# Recognition of a mixed polar and nonpolar site on a TusA family protein

A surface that mixes nonpolar side chains with charged ones poses a double problem: a partner must cover the hydrocarbon while compensating any polar group that it takes out of water. This case concerned such a site on the sulfurtransferase TusA family protein of Segnochrobactrum spirostomi, paired with an 84-residue minibinder.

Target sequence: MQADAPLLDLLGLRCPLPVMRMRAALAEAAAGSRLVIRVNDPLAAVDIPHACREDGHAARLVTRDGTALTFEVRKRI

Starting binder: SSGKLSEREFRRAHKRALSMAESVAMVQGDKEAKELAEKLRKAKTKREAKKVAKEIEKYLKRNMPEHASAIMNHEAFTMLLEAQ

Co-folded model of the target and the binder:
Amino acid sequence: MQADAPLLDLLGLRCPLPVMRMRAALAEAAAGSRLVIRVNDPLAAVDIPHACREDGHAARLVTRDGTALTFEVRKRI
Amino acid sequence: SSGKLSEREFRRAHKRALSMAESVAMVQGDKEAKELAEKLRKAKTKREAKKVAKEIEKYLKRNMPEHASAIMNHEAFTMLLEAQ
């Protein structure tokens, strides 16, 4: 997985754009594939995991740097 | 929103706030955050949920100061904090 998962860079975007962009990217992705997402909207800390649970995807935190968070998201099967 | 919260509104706010607390626990990864999410999950009444929401606010101000205001100003938490 590591460096070969695609990166969706959403720094600077505010609600509702980070979740919208993530959902659009995941709609194009193969089932079970991974997406790395960078966000720094303070609400994205709760919105990204929530949207993933709502849609059936898995999310995990990879890194945190102040408000900036990097998640790895795996699209449901 | 202030003063009175119907049972249906409470259940909706509680469900959303619980998901947010679970997200906080995932981001932070520490025992306190996980315990707070569990306490909120077990809070069956408006009074219990409000008490836990206040504990979550204190936790966020200490441990996620850059996120605390945005999270606590979300409608789900403001509804729980104002519940009667």

All structures were predicted, and each effect came from comparing computed ratings of the interfaces rather than from measurement.

At the outset, the binder's first and fourth helices lay against the target helix running through P42, V46 and R53, while its loops reached toward the target's strands. Each mutant was compared with the baseline, the best design up to that point. Residues below are the binder's unless assigned to the target.

## The first helix and residues 63 to 67

The first mutant combined R16L and N63Q. R16, in the first helix, formed a salt bridge with target D47 and a hydrogen bond to target H50; N63, in the third helix, only grazed target R64. Predicted affinity fell, and the model could not place the binder reliably. Leucine cannot make arginine's polar contacts, a plausible cause, although the substitutions were not tested separately.

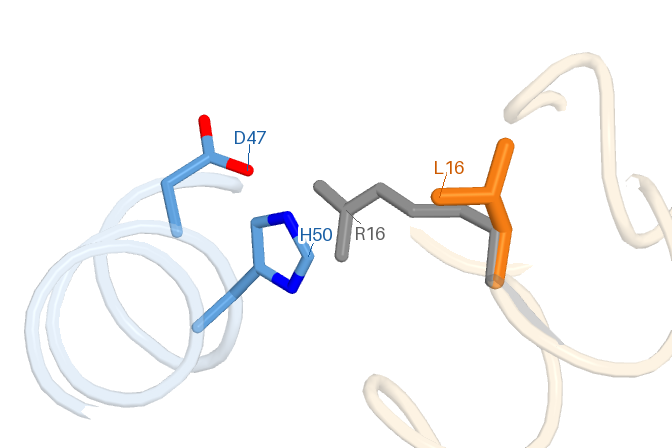
R16L laid onto the earlier pose, with the old side chain in gray, the new one in orange and target D47 and H50 in blue. Each close-up shows one of several predicted models, with close polar atoms joined by dashes; the discussion ignores those that don't recur across predictions.

M64L changed a loop methionine that lay at the fringe of target A45 and R64. This mutant was predicted to bind worse. No dependable complex emerged, and the methionine's faint contacts did not explain the loss.

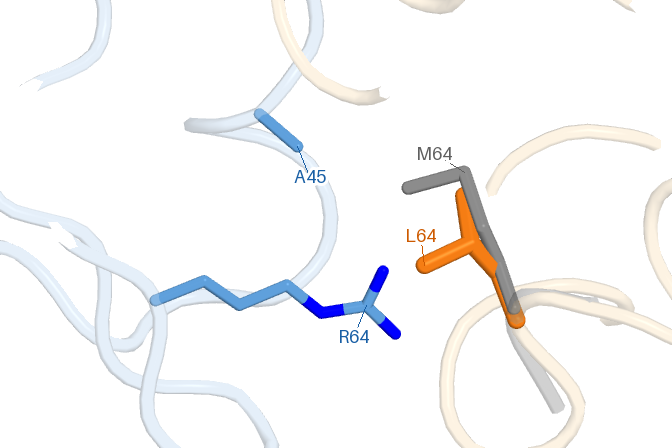
M64L on the earlier pose, beside target A45 and R64.

R16E reversed the charge of the arginine that paired with target D47 and rested on target H50. Computed binding went down, leaving the binder's position uncertain. A carboxylate facing target D47 would probably have turned attraction into repulsion.

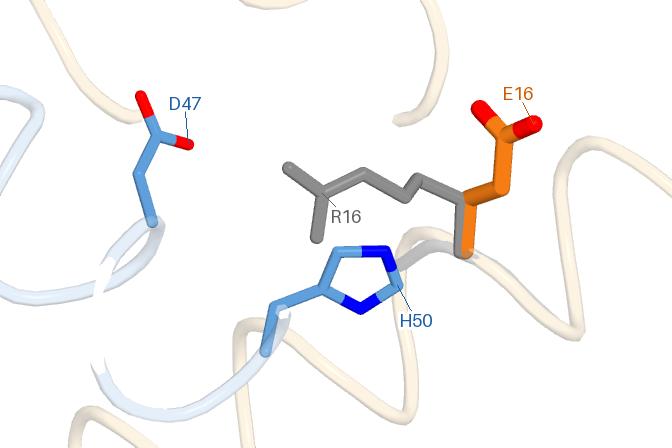
R16E on the earlier pose, with target D47 and H50.

H67M replaced a loop histidine nestled against target P42, A45 and T67. By the model, the mutant was less likely to bind, and the starting design remained the baseline. New contacts could not be assigned, but a flexible thioether may have fitted less well than the flat, polar ring.

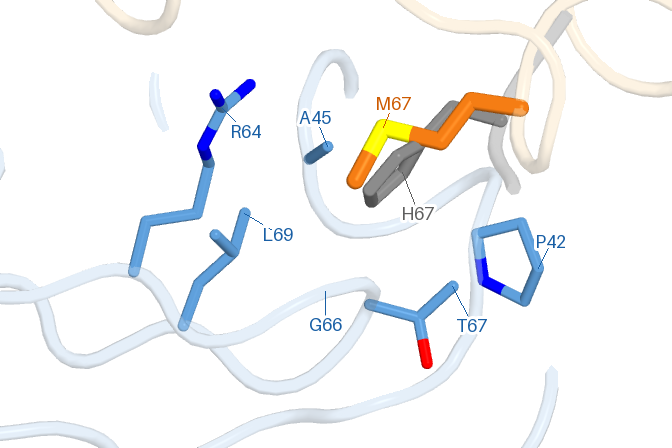
H67M among target P42, A45, T67 and their neighbours.

## The loops around positions 24 and 66

V24P altered the loop after the first helix, where valine made only glancing contact with target V46. Predicted affinity rose, and the mutant became the baseline. P24 lay against target P49, and A25 reached target A45. S23 and Q28 gave up hydrogen bonds to target R53 and R64 and formed new ones to the target backbone at A45 and L61, respectively, while M26 left target P49. Proline restricts backbone rotation and may have favored this rearranged loop.

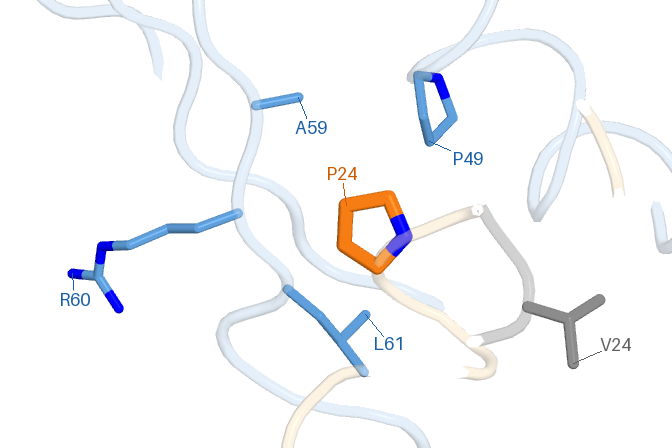
V24P with the old binder laid onto the new pose, near target P49, A59, R60 and L61.

S19N and H67K came together. S19 in the first helix hydrogen-bonded to target H50, and H67 still touched target P42, A45 and T67. The pair was predicted to bind much worse and yielded no trustworthy arrangement. Either a misplaced amide or a lysine charge among nonpolar groups could have been responsible.

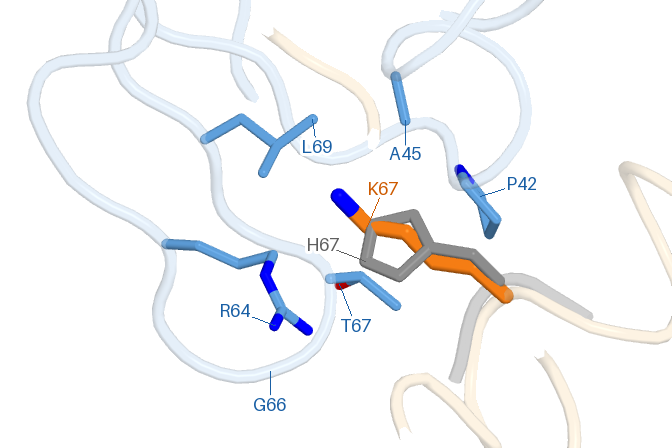
H67K on the earlier pose, with target residues including P42, A45 and T67.

E66D removed a methylene from a loop glutamate resting on target G66 and T67. Computed binding went up sharply, and D66 joined P24 in the baseline. Aspartate kept the same neighbours, while H67 gained a hydrogen bond to the backbone of target T67, S19 settled against target H50, and M64 drew away from target R64. The shorter side chain may have seated the loop better, though these modest shifts hardly explained so large a gain.

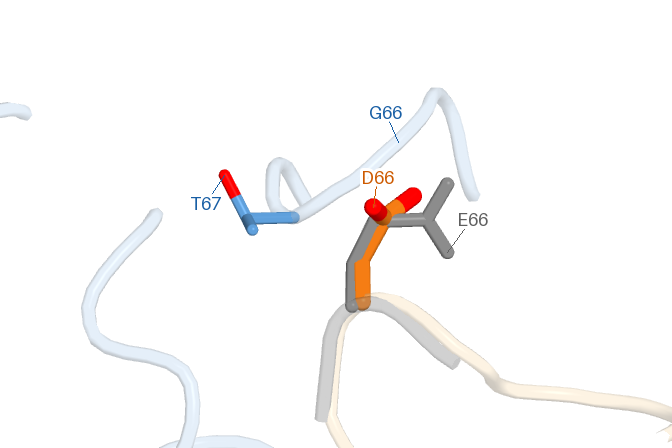
E66D against target G66 and T67.

The next mutant carried Q28E and I71V. Q28 touched target L61 and hydrogen-bonded to its backbone; I71, in the fourth helix, covered target V46. Predicted affinity was far lower, with no well-defined complex. Ionized glutamate cannot donate a hydrogen bond as glutamine does, and valine offers less nonpolar surface, so both changes were suspects.

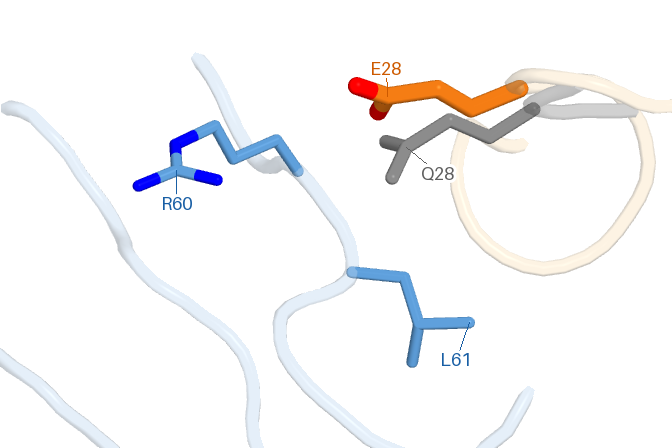
Q28E on the earlier pose, next to target R60 and L61.

P24A exchanged the proline, by then lying against target P49, A59 and R60, for alanine. Predicted affinity fell steeply. A24 merely brushed target V46, the hydrogen bonds to the target backbone at A45 and L61 disappeared, and S23 and M26 resumed earlier contacts. Alanine thus resembled the original valine, suggesting that the proline ring organized the loop.

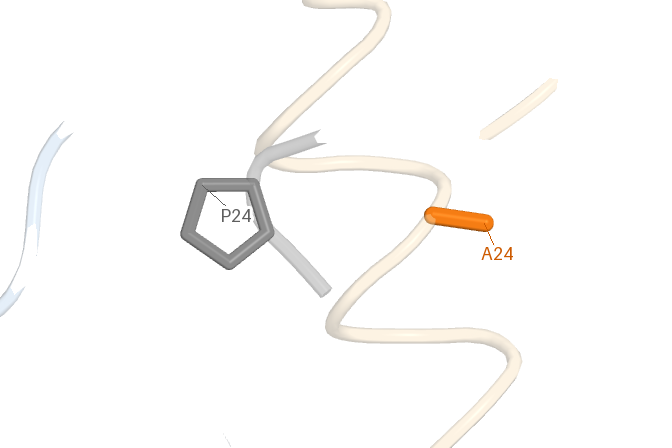
P24A with the old binder laid onto the new pose and no target residue near enough to draw.

D66S put a small neutral residue where aspartate met target G66 and T67. The model made this mutant less likely to bind. Serine only skimmed target P42, G66 and T67, and was perhaps too short to maintain the packing.

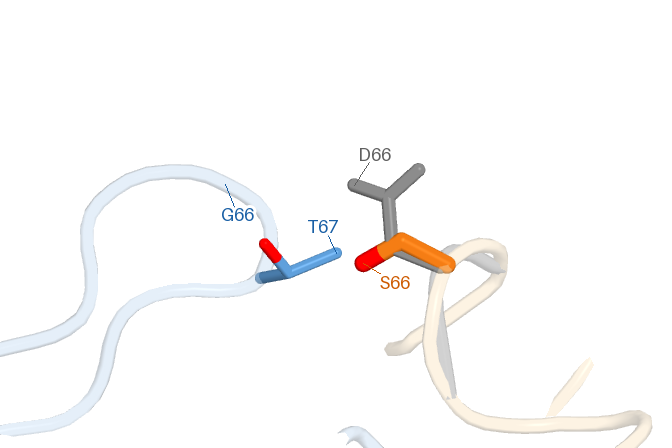
D66S beside target G66 and T67.

## Contacts with the target's strands and their connecting loop

A25V was paired with M64L. A25 touched target A45, while M64 had only marginal contact with target A45 and R64. Predicted affinity was higher, and both substitutions entered the baseline. V25 extended across target A45, L69 and F71, L64 leaned on target R64, and H67 reached target L69, although hydrogen bonds from N63 to target R64 and from H67 to target T67 were lost. Fuller nonpolar contact by valine was a likely contributor. M64L alone had been unfavorable, but in a different background, so the credit could not be divided.

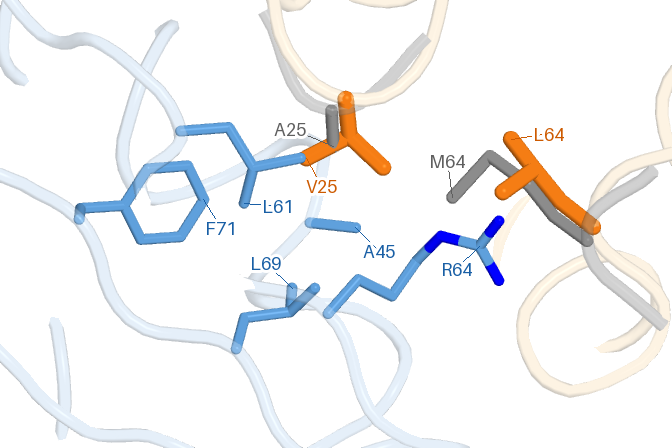
A25V and M64L with target A45, L61, R64, L69 and F71.

L64I moved the branch point of the side chain that leaned on target R64. Computed binding went down. Isoleucine kept that contact, and H67 even recovered its hydrogen bond to the backbone of target T67, so the contacts left the decline unexplained.

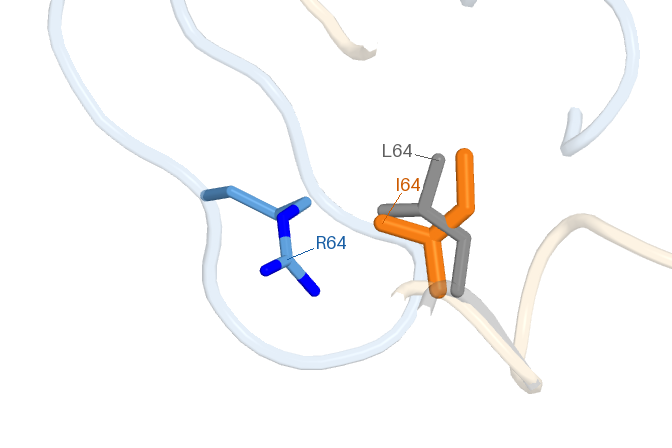
L64I next to target R64.

L64M and H67L together changed the leucine beside target R64 and the histidine surrounded by target P42, A45, R64, T67 and L69. The mutant was predicted to bind far worse. M64 scarcely reached target R64, and L67 retained only target P42, A45 and T67. Farther away, R16 lost its salt bridge, and S19 and S23 lost hydrogen bonds to target H50 and A45. The binder seemed to have shifted as a whole, though neither substitution could be singled out.

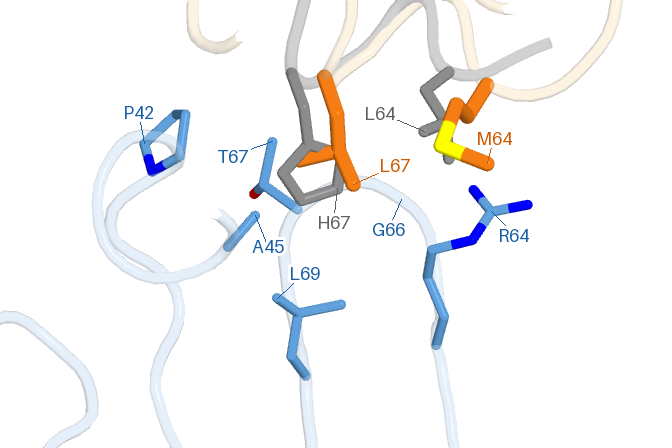
H67L and L64M with target P42, A45, R64, G66, T67 and L69.

Another mutant joined P24V to H67L, replacing the proline on target P49 and R60 along with the same histidine. Predicted affinity fell a long way, and the model found no convincing placement. Losing both the loop's restraint and the histidine's fit was a reasonable explanation, with their shares unknown.

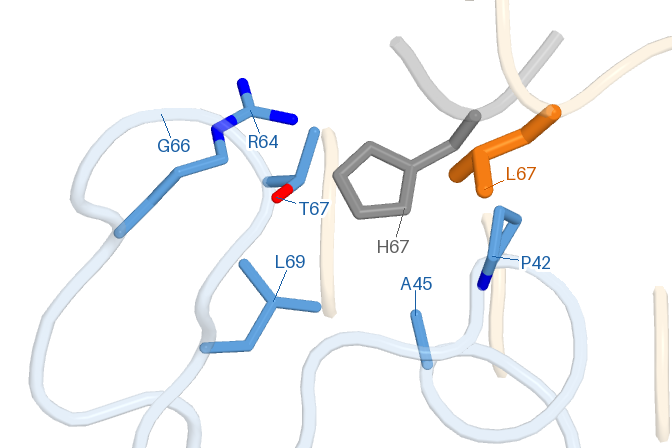
H67L near target residues including P42, A45, T67 and L69.

D66E restored glutamate where aspartate lay on target G66 and T67. Predicted affinity was essentially unchanged, and the baseline kept D66. E66 preserved those contacts and added a salt bridge to target R64, without evident benefit. The large earlier advantage of aspartate therefore seemed to depend on its surroundings, which now included V25 and L64.

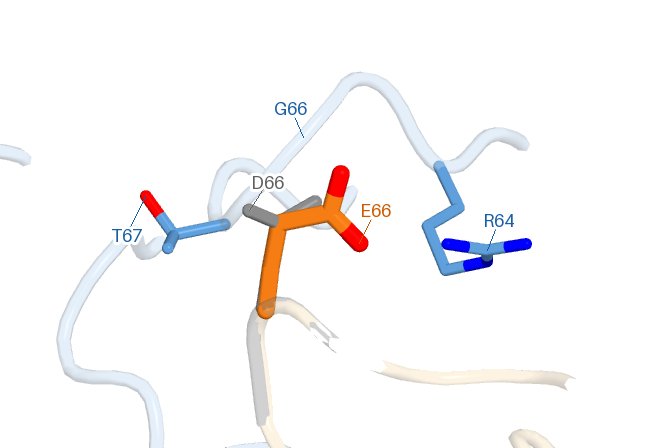
D66E with target R64, G66 and T67.

## The fourth helix and the nonpolar patch

V25R and I71T changed the valine on target A45, L69 and F71 and the isoleucine on target V46. By the model, this mutant was much less likely to bind, and its position was unresolved. Both substitutions brought polar groups to nonpolar surfaces, where shedding water would probably have gone uncompensated.

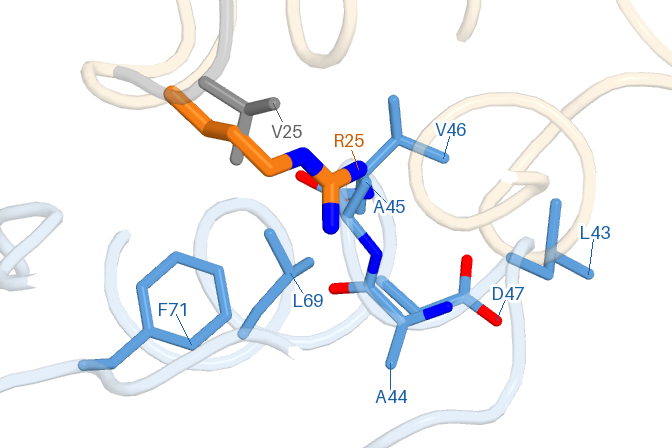
V25R on the earlier pose, with target residues including A45, V46, L69 and F71.

A70Y enlarged a fourth-helix alanine that sat against target P42 and L43. Computed binding went down markedly. There was no reliable structure to inspect, but a space suited to a methyl group may have been too tight for a phenol ring.

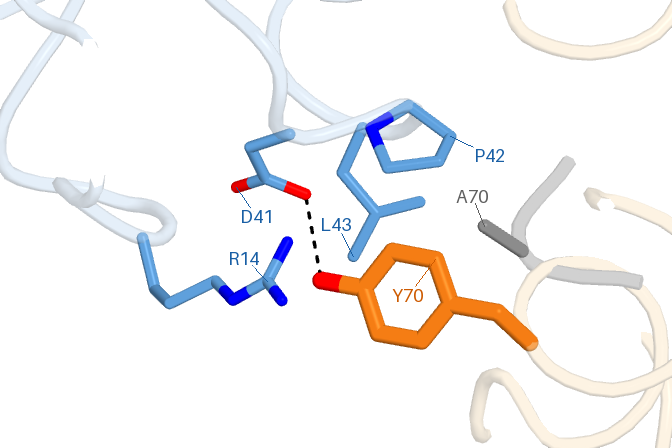
A70Y with target R14, D41, P42 and L43.

## The interface as a whole

The best design carried V24P, A25V, M64L and E66D. Its predicted affinity was far higher than that of the start, and its interface was modelled with confidence.

Final binder: SSGKLSEREFRRAHKRALSMAESPVMVQGDKEAKELAEKLRKAKTKREAKKVAKEIEKYLKRNLPDHASAIMNHEAFTMLLEAQ

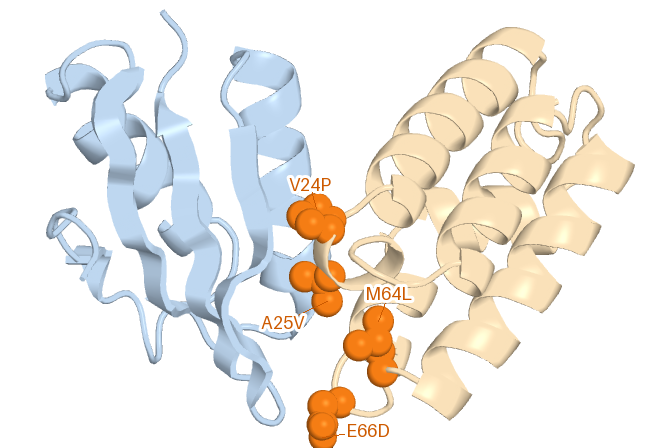
The final complex, with the target in pale blue, the binder in pale orange and side chains that differ from the start as orange spheres.

The predictions favored proline at binder position 24, resting on target P49 in a loop that let S23 and Q28 hydrogen-bond to the target backbone. They also favored compact nonpolar side chains over the hydrophobic patch: V25 on target A45, L69 and F71, A70 on target P42 and L43, and I71 on target V46. Around these, the preferred design kept R16 opposite target D47, S19 bonded to target H50 and R53, and the H67 ring between the target's helix and loop. Evidence for positions 19, 25, 28 and 71 came only from paired substitutions.

Position 66 did best with an acidic residue, aspartate matching or surpassing glutamate, while the value of leucine at 64 appeared to depend on context. The predictions argued against reversing the charge at 16, removing the proline at 24, exchanging H67 for an aliphatic or flexible side chain, adding bulk at 70, and placing polar groups on the nonpolar patch.